User: The target is the allosteric (dimerisation) domain-containing protein of 2-isopropylmalate synthase LeuA, from Chitinophagaceae.

Target sequence: MKNSYLMHIDEQTTQGIPLEDISFLSSFKANLLEELLEEISVVEVTLSNPGSNEVAALIKVGAQSGEYTGYSVAIRWEAAIAKAFESIRYHIDLIANSPVKENIN

Starting minibinder: LLFFLYKGMDKESKKKLSKAEREAKEAIANGKTLFSASFIIRIRDPKGKIFTFLFVFSYFLDEDGNEVLRLKFYKLPN

Co-folded model of the target and the binder:
């Protein structure tokens, strides 16, 4: 049976978003950040209108080095979460790859 | 992208989240503007390592009537 896993959200239905799928995606993306950030201890994910076609995601990650924040708007909650985490990753990668200002933080 | 259905979350944790989701939907249907729950979940990463978190879930309507869902994961030892 396809998609009994609650991950396949059709934008047209805008039906409820299962907590376990949101929790899984958020934890998975946060775990990937542990390759770049040391000792992540807290992750906060805030979604506005997660069942709509205009979802805002605000993500805060607390790590040894400090707090990182990512923000996005997308047409579905999966994309909003993914883009907000990628915003955090992109900024970390830019800092790590800056030959002139690598210690600015 | 890859939204994988790993065995990241064990059955007990999935049941807790499913129950919380049902309770949140019922609270909204009954006109409540706030619901919150917290519990411990376990998540397996792709390498097979298990992480334990305190999960805090909040649902509310903001000033403009937007539905806001907030999840907090606090990593626990072991």
């Amino acid at each position: 049976m396809k998609n009994s896993y609650l991950m396949h959200i059709d934008e047209q239905t805008t039906q409820g978003i299962p907590l376990e799928d949101i929790s899984f995606l958020s934890s998975f993306k946060a775990n990937l950040l542990e390759e770049l950030l040391e000792e992540i201890s807290v992750v906060e994910v805030t979604l506005s209108n997660p069942g709509s076609n205009e979802v805002a995601a605000l993500i805060k990650v607390g790590a040894q080095s400090g707090e990182y924040t990512g923000y996005s708007v997308a047409i579905r909650w999966e994309a909003a979460i993914a883009k907000a985490f990628e915003s955090i990753r992109y900024h970390i990668d830019l800092i790590a790859n800056s030959p002139v200002k690598e210690n600015i933080n | 992208l890859l939204f994988f259905l790993y065995k990241g979350m064990d059955k007990e944790s999935k049941k807790k989240l499913s129950k919380a989701e049902r309770e949140a939907k019922e609270a909204i249907a009954n006109g409540k503007t706030l619901f919150s729950a917290s519990f411990i979940i376990r998540i397996r990463d792709p390498k097979g390592k298990i992480f334990t978190f305190l999960f805090v879930f909040s649902y509310f309507l903001d000033e403009d009537g937007n539905e806001v869902l907030r999840l907090k994961f606090y990593k626990l030892p072991n």

Reply: Every structure and outcome here comes from computer prediction rather than laboratory measurement.

User: If I introduce P46K into the binder, does predicted binding go down?

Reply: No, it goes up. Neither proline nor lysine at this loop position keeps hold of the target, but the binder repositions and its F55 now meets target L19. The benefit may therefore be indirect, perhaps through a more flexible loop. P46K is carried forward.

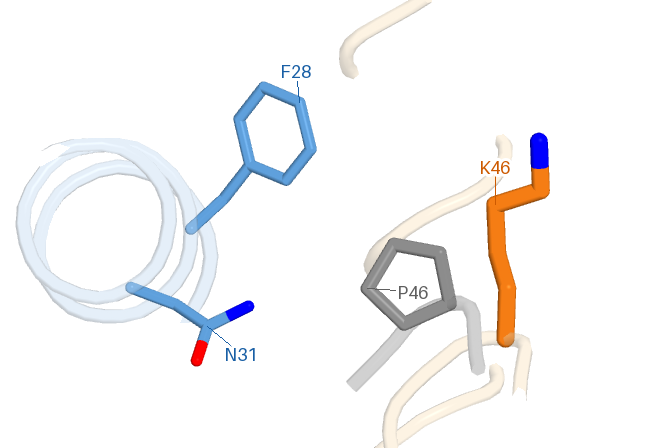
P46K near target F28 and N31, with the old side chain gray, the new one orange and target residues blue. In every panel, a dashed line is a polar contact in that particular model; the text follows the consensus of the predictions, so the two can differ.

User: Is K25I worth pursuing for binding?

Reply: No, it is predicted to bind far worse, and the complex cannot be modelled reliably. K25, in the binder's first helix, has no lasting contact to lose, so the contacts leave this unexplained.

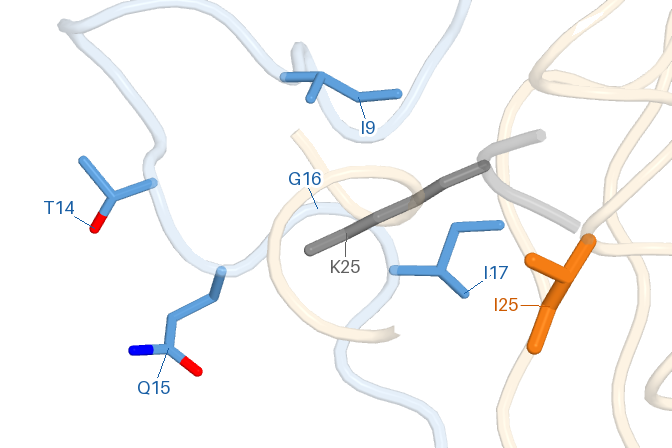
K25I overlaid on the earlier pose, near target T14, Q15, G16 and I17.

User: Would E21R bind any differently from the best design so far?

Reply: Yes, more weakly in the prediction. E21, on the same helix, rests against target I17 and hydrogen-bonds to its backbone. Arginine lies against target L19 instead, and losing that bond plausibly accounts for the drop.

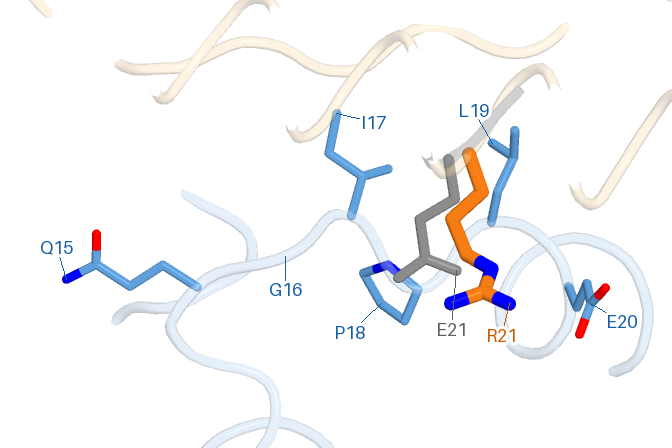
E21R beside target I17, P18 and L19.

User: Assuming E21K were built, would it beat the best design so far?

Reply: Probably not; it is predicted to fall short. Lysine also gives up the bond to target I17 and only grazes T14, P18 and L19. The binder moves, and its F55 leaves target L19. Neither positive side chain seems to replace glutamate's hold on the target loop.

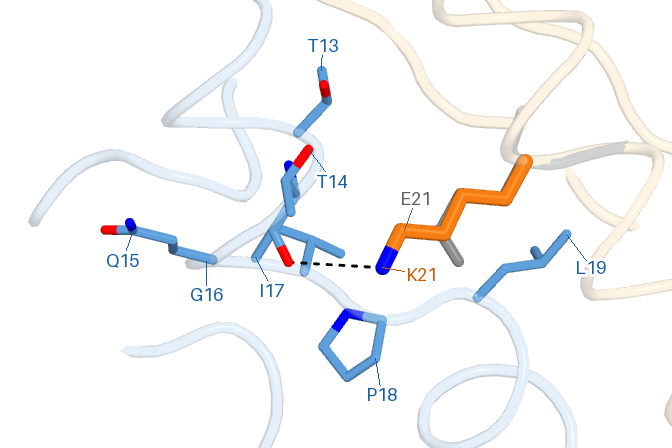
E21K beside target T14, I17, P18 and L19.

User: How would binding shift with K25D and L69Q together?

Reply: It is expected to weaken sharply, with no dependable binding arrangement. L69, in the binder's third strand, pairs its backbone with target L47 and nestles against I17 and L47. Polar glutamine may suit those greasy neighbours poorly, but its effect cannot be separated from that of K25D.

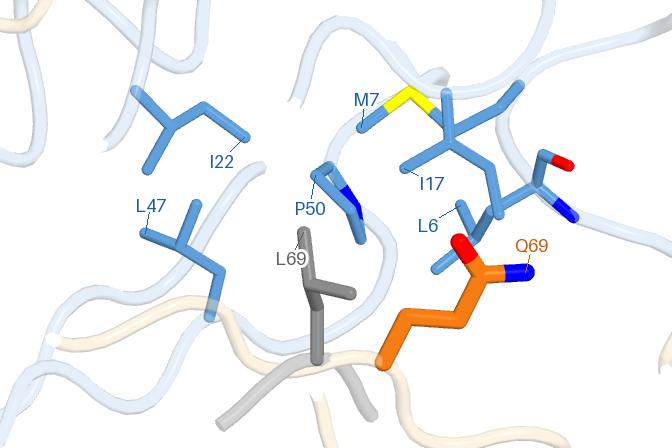
L69Q overlaid on the earlier pose, among target M7, I17, I22 and L47.

User: If I introduce F55L and F73Y, does binding go down?

Reply: Yes, predicted binding drops. In the third strand, Y73 keeps phenylalanine's contacts with target S23, S26 and the V43 backbone, adding hydrogen bonds to S23 and side-chain contact with V43. In the second strand, the smaller L55 loses target L19 and only brushes S23. Lost hydrophobic contact may outweigh the new bonds, though neither mutation is tested alone.

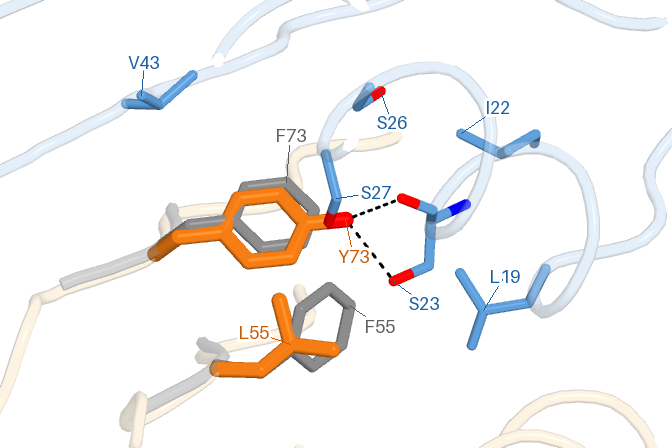
F73Y and F55L with target L19, S23, S26 and V43.

User: Is V56T worth pursuing?

Reply: Not for binding; the prediction is about the same. Neither valine nor the similarly shaped threonine engages the target from this second-strand position. Binder R70 gains a salt bridge to target E44 without evident benefit, and V56 stays.

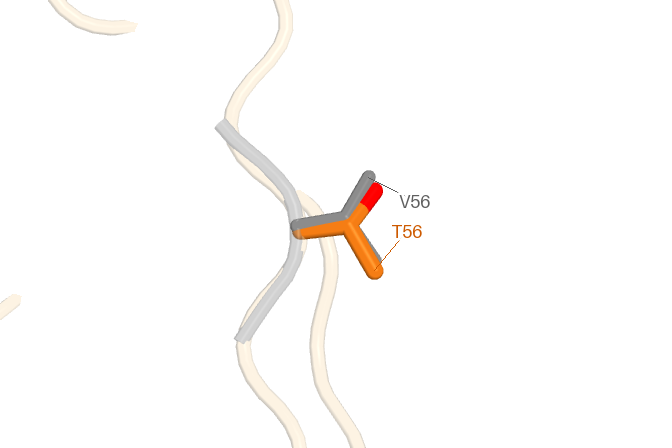
V56T, with no target residue close enough to draw.

User: Would Y74R bind any differently?

Reply: Yes, far more weakly by prediction, with no trustworthy placement on the target. Y74, in the third strand, lies against target V42. A flexible, charged arginine is probably a poor substitute for a broad ring covering that valine.

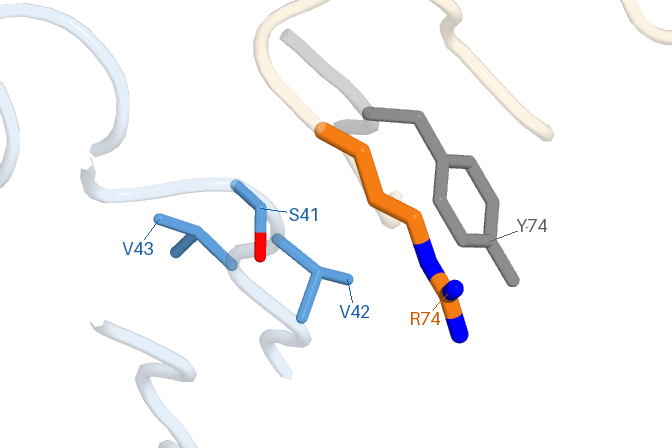
Y74R overlaid on the earlier pose, beside target S41, V42 and V43.

User: Would G8A beat the best design so far?

Reply: Probably not; it is computed to fall short. This loop glycine just skims target F24, whereas alanine makes no persistent contact, although the bridge from binder R70 to target E44 appears again. The contacts explain little; the loop may need glycine's backbone freedom.

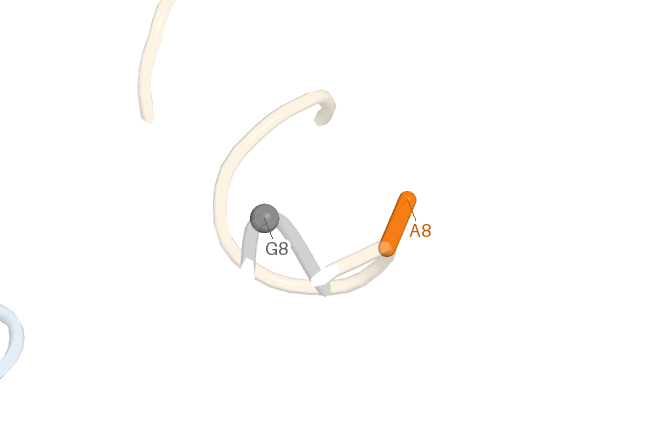
G8A with the old binder overlaid on the new pose and no target residue close enough to draw.

User: How would binding shift with K14Q?

Reply: It would probably not shift, according to the prediction. K14, in the first helix, touches target E20 and F24, while glutamine keeps only E20. Neither the charge nor the F24 contact seems essential in this design. K14 stays.

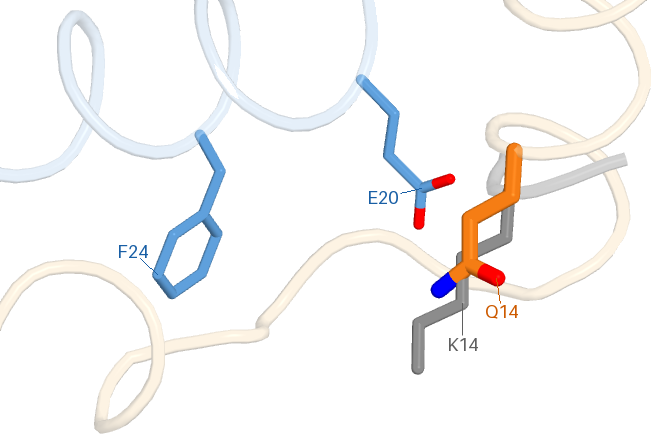
K14Q with target E20 and F24.

User: If I introduce L2H and E21G, does binding go down?

Reply: No, predicted binding goes up. Loop position 2 stays clear of the target with either residue. G21 hydrogen-bonds to target I17 backbone to backbone, and binder K25 now reaches target G16. Removing the side chain may let the helix approach the target loop more closely, though neither mutation can be credited alone. Both are carried forward.

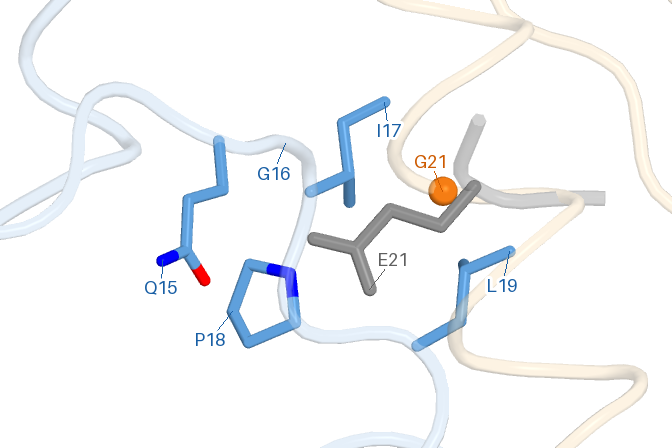
E21G beside target G16, I17, P18 and L19.

User: Is Y6L with L69N worth pursuing?

Reply: No, it is predicted to bind far worse, and its placement becomes uncertain. Binder Y6, in a loop, leans on target F28, while L69 sits among target M7, I17, L19 and L47. The pair removes an aromatic ring and puts a polar amide in a hydrophobic pocket. Either could be responsible, although the second echoes the design containing L69Q.

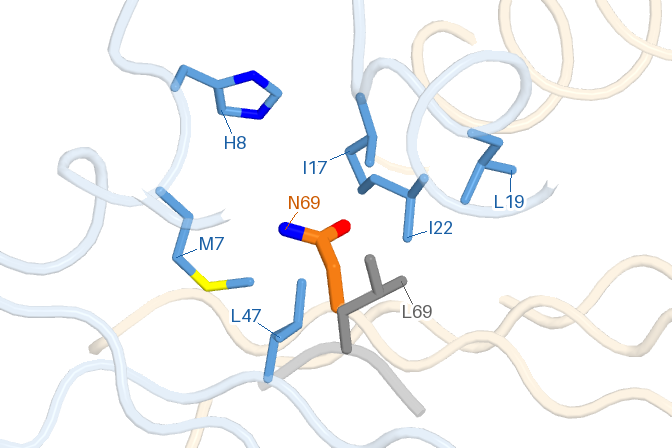
L69N overlaid on the earlier pose, among target M7, I17, L19 and L47.

User: Would L71K with Y74V bind any differently?

Reply: Yes, it is modelled as much weaker, with no convincing complex. L71, in the third strand, touches target I22 and pairs with the V45 backbone, so lysine would probably bury a charge. Valine at 74 offers less surface to cover target V42. Their separate effects are unknown.

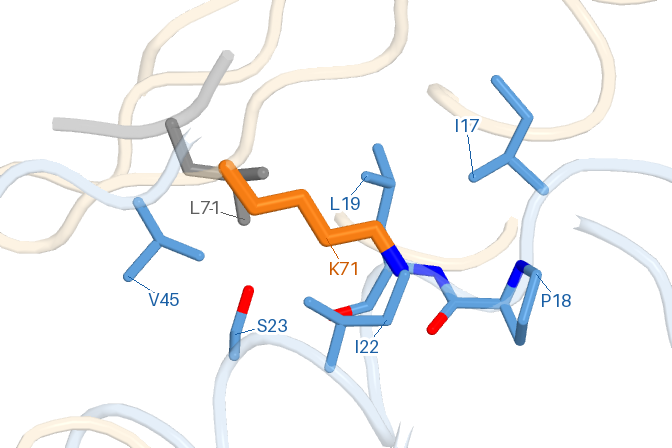
L71K overlaid on the earlier pose, near target L19, I22, S23 and V45.

User: Would G21L beat the best design so far?

Reply: Probably not; the prediction has it falling short. Leucine reaches target L19 but loses the backbone bond to I17. Binder M9 also parts from target F24, and binder F73 loses side-chain contact with target V43. As with arginine and lysine, contact with L19 apparently cannot make up for the I17 bond.

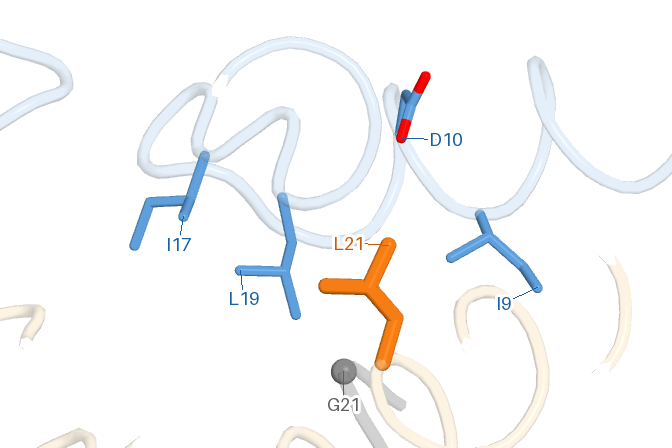
G21L near target I17 and L19.

User: How would binding shift if the binder took on K25I now?

Reply: It is predicted to strengthen. K25 now lies against target G16 and I17, and isoleucine keeps both contacts with a more hydrophobic side chain. Binder E67 also gains a hydrogen bond to target S4. The same mutation does far worse before L2H and E21G, so its value probably depends on this position already reaching the target loop. K25I is carried forward.

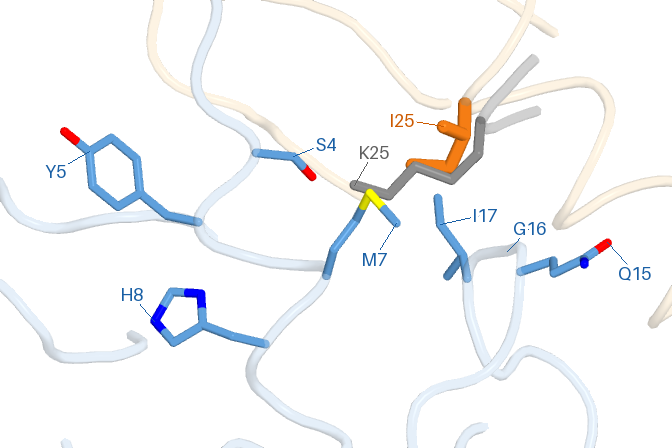
K25I near target M7, Q15, G16 and I17.

User: If I introduce Y74D, does binding go down?

Reply: Yes, predicted binding drops steeply, and no reliable arrangement emerges. Short, charged aspartate seems ill suited to replacing tyrosine against target V42. Every replacement tried here removes the ring and accompanies a large loss, suggesting that the ring matters.

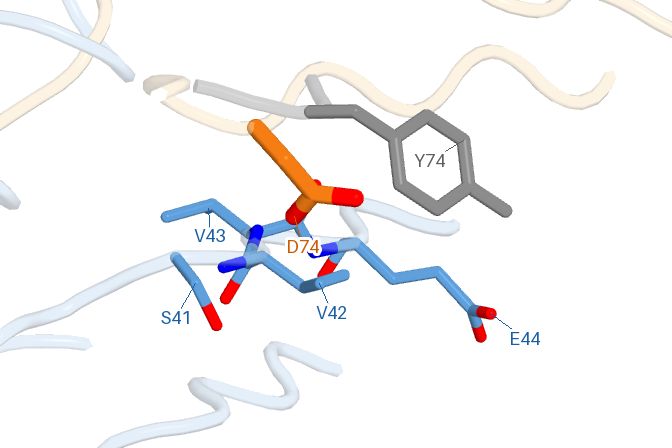
Y74D overlaid on the earlier pose, beside target S41, V42, V43 and E44.

User: Which design is best overall?

Reply: The one carrying L2H, E21G, K25I and P46K. It is predicted to bind far better than the starting design, with a confidently modelled interface.

Final sequence: LHFFLYKGMDKESKKKLSKAGREAIEAIANGKTLFSASFIIRIRDKKGKIFTFLFVFSYFLDEDGNEVLRLKFYKLPN

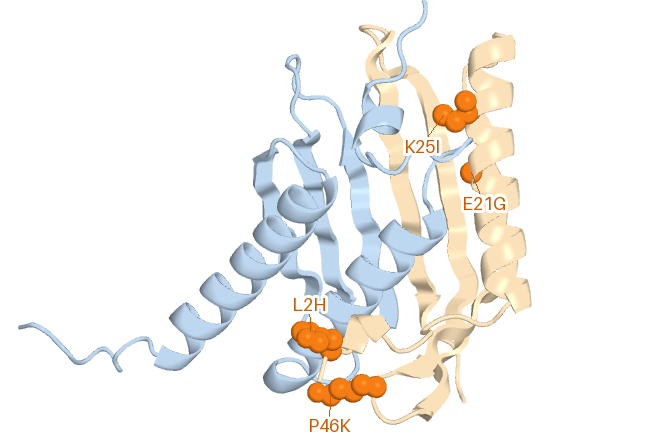
The final complex, with the target pale blue, the binder pale orange and side chains that differ from the start as orange spheres.

User: What does this target want from a binder?

Reply: The predictions favor extending the target's sheet, with binder L69, L71, F73 and K75 pairing to the backbone of target L47, V45, V43 and S41. They favor hydrophobic side chains at 69 and 71, against target I17, L19, I22 and L47, and tyrosine at 74 over target V42. Binder F55 and F57 cover target L19. Binder K14, K72 and K75 form salt bridges with target E20, E44 and E34, though K14 appears replaceable earlier on and the other two are untested.

In the helix, the predictions favor glycine at 21, bonding to the target I17 backbone, and isoleucine at 25 once that position reaches the target loop. Binder loops do better with G8 and K46, for reasons the contacts leave open.

They disfavor arginine, lysine or leucine at 21 and charged replacements for Y74. Polar residues at 69 or 71 and a smaller residue at 55 also look unpromising, although that evidence comes only from paired mutations.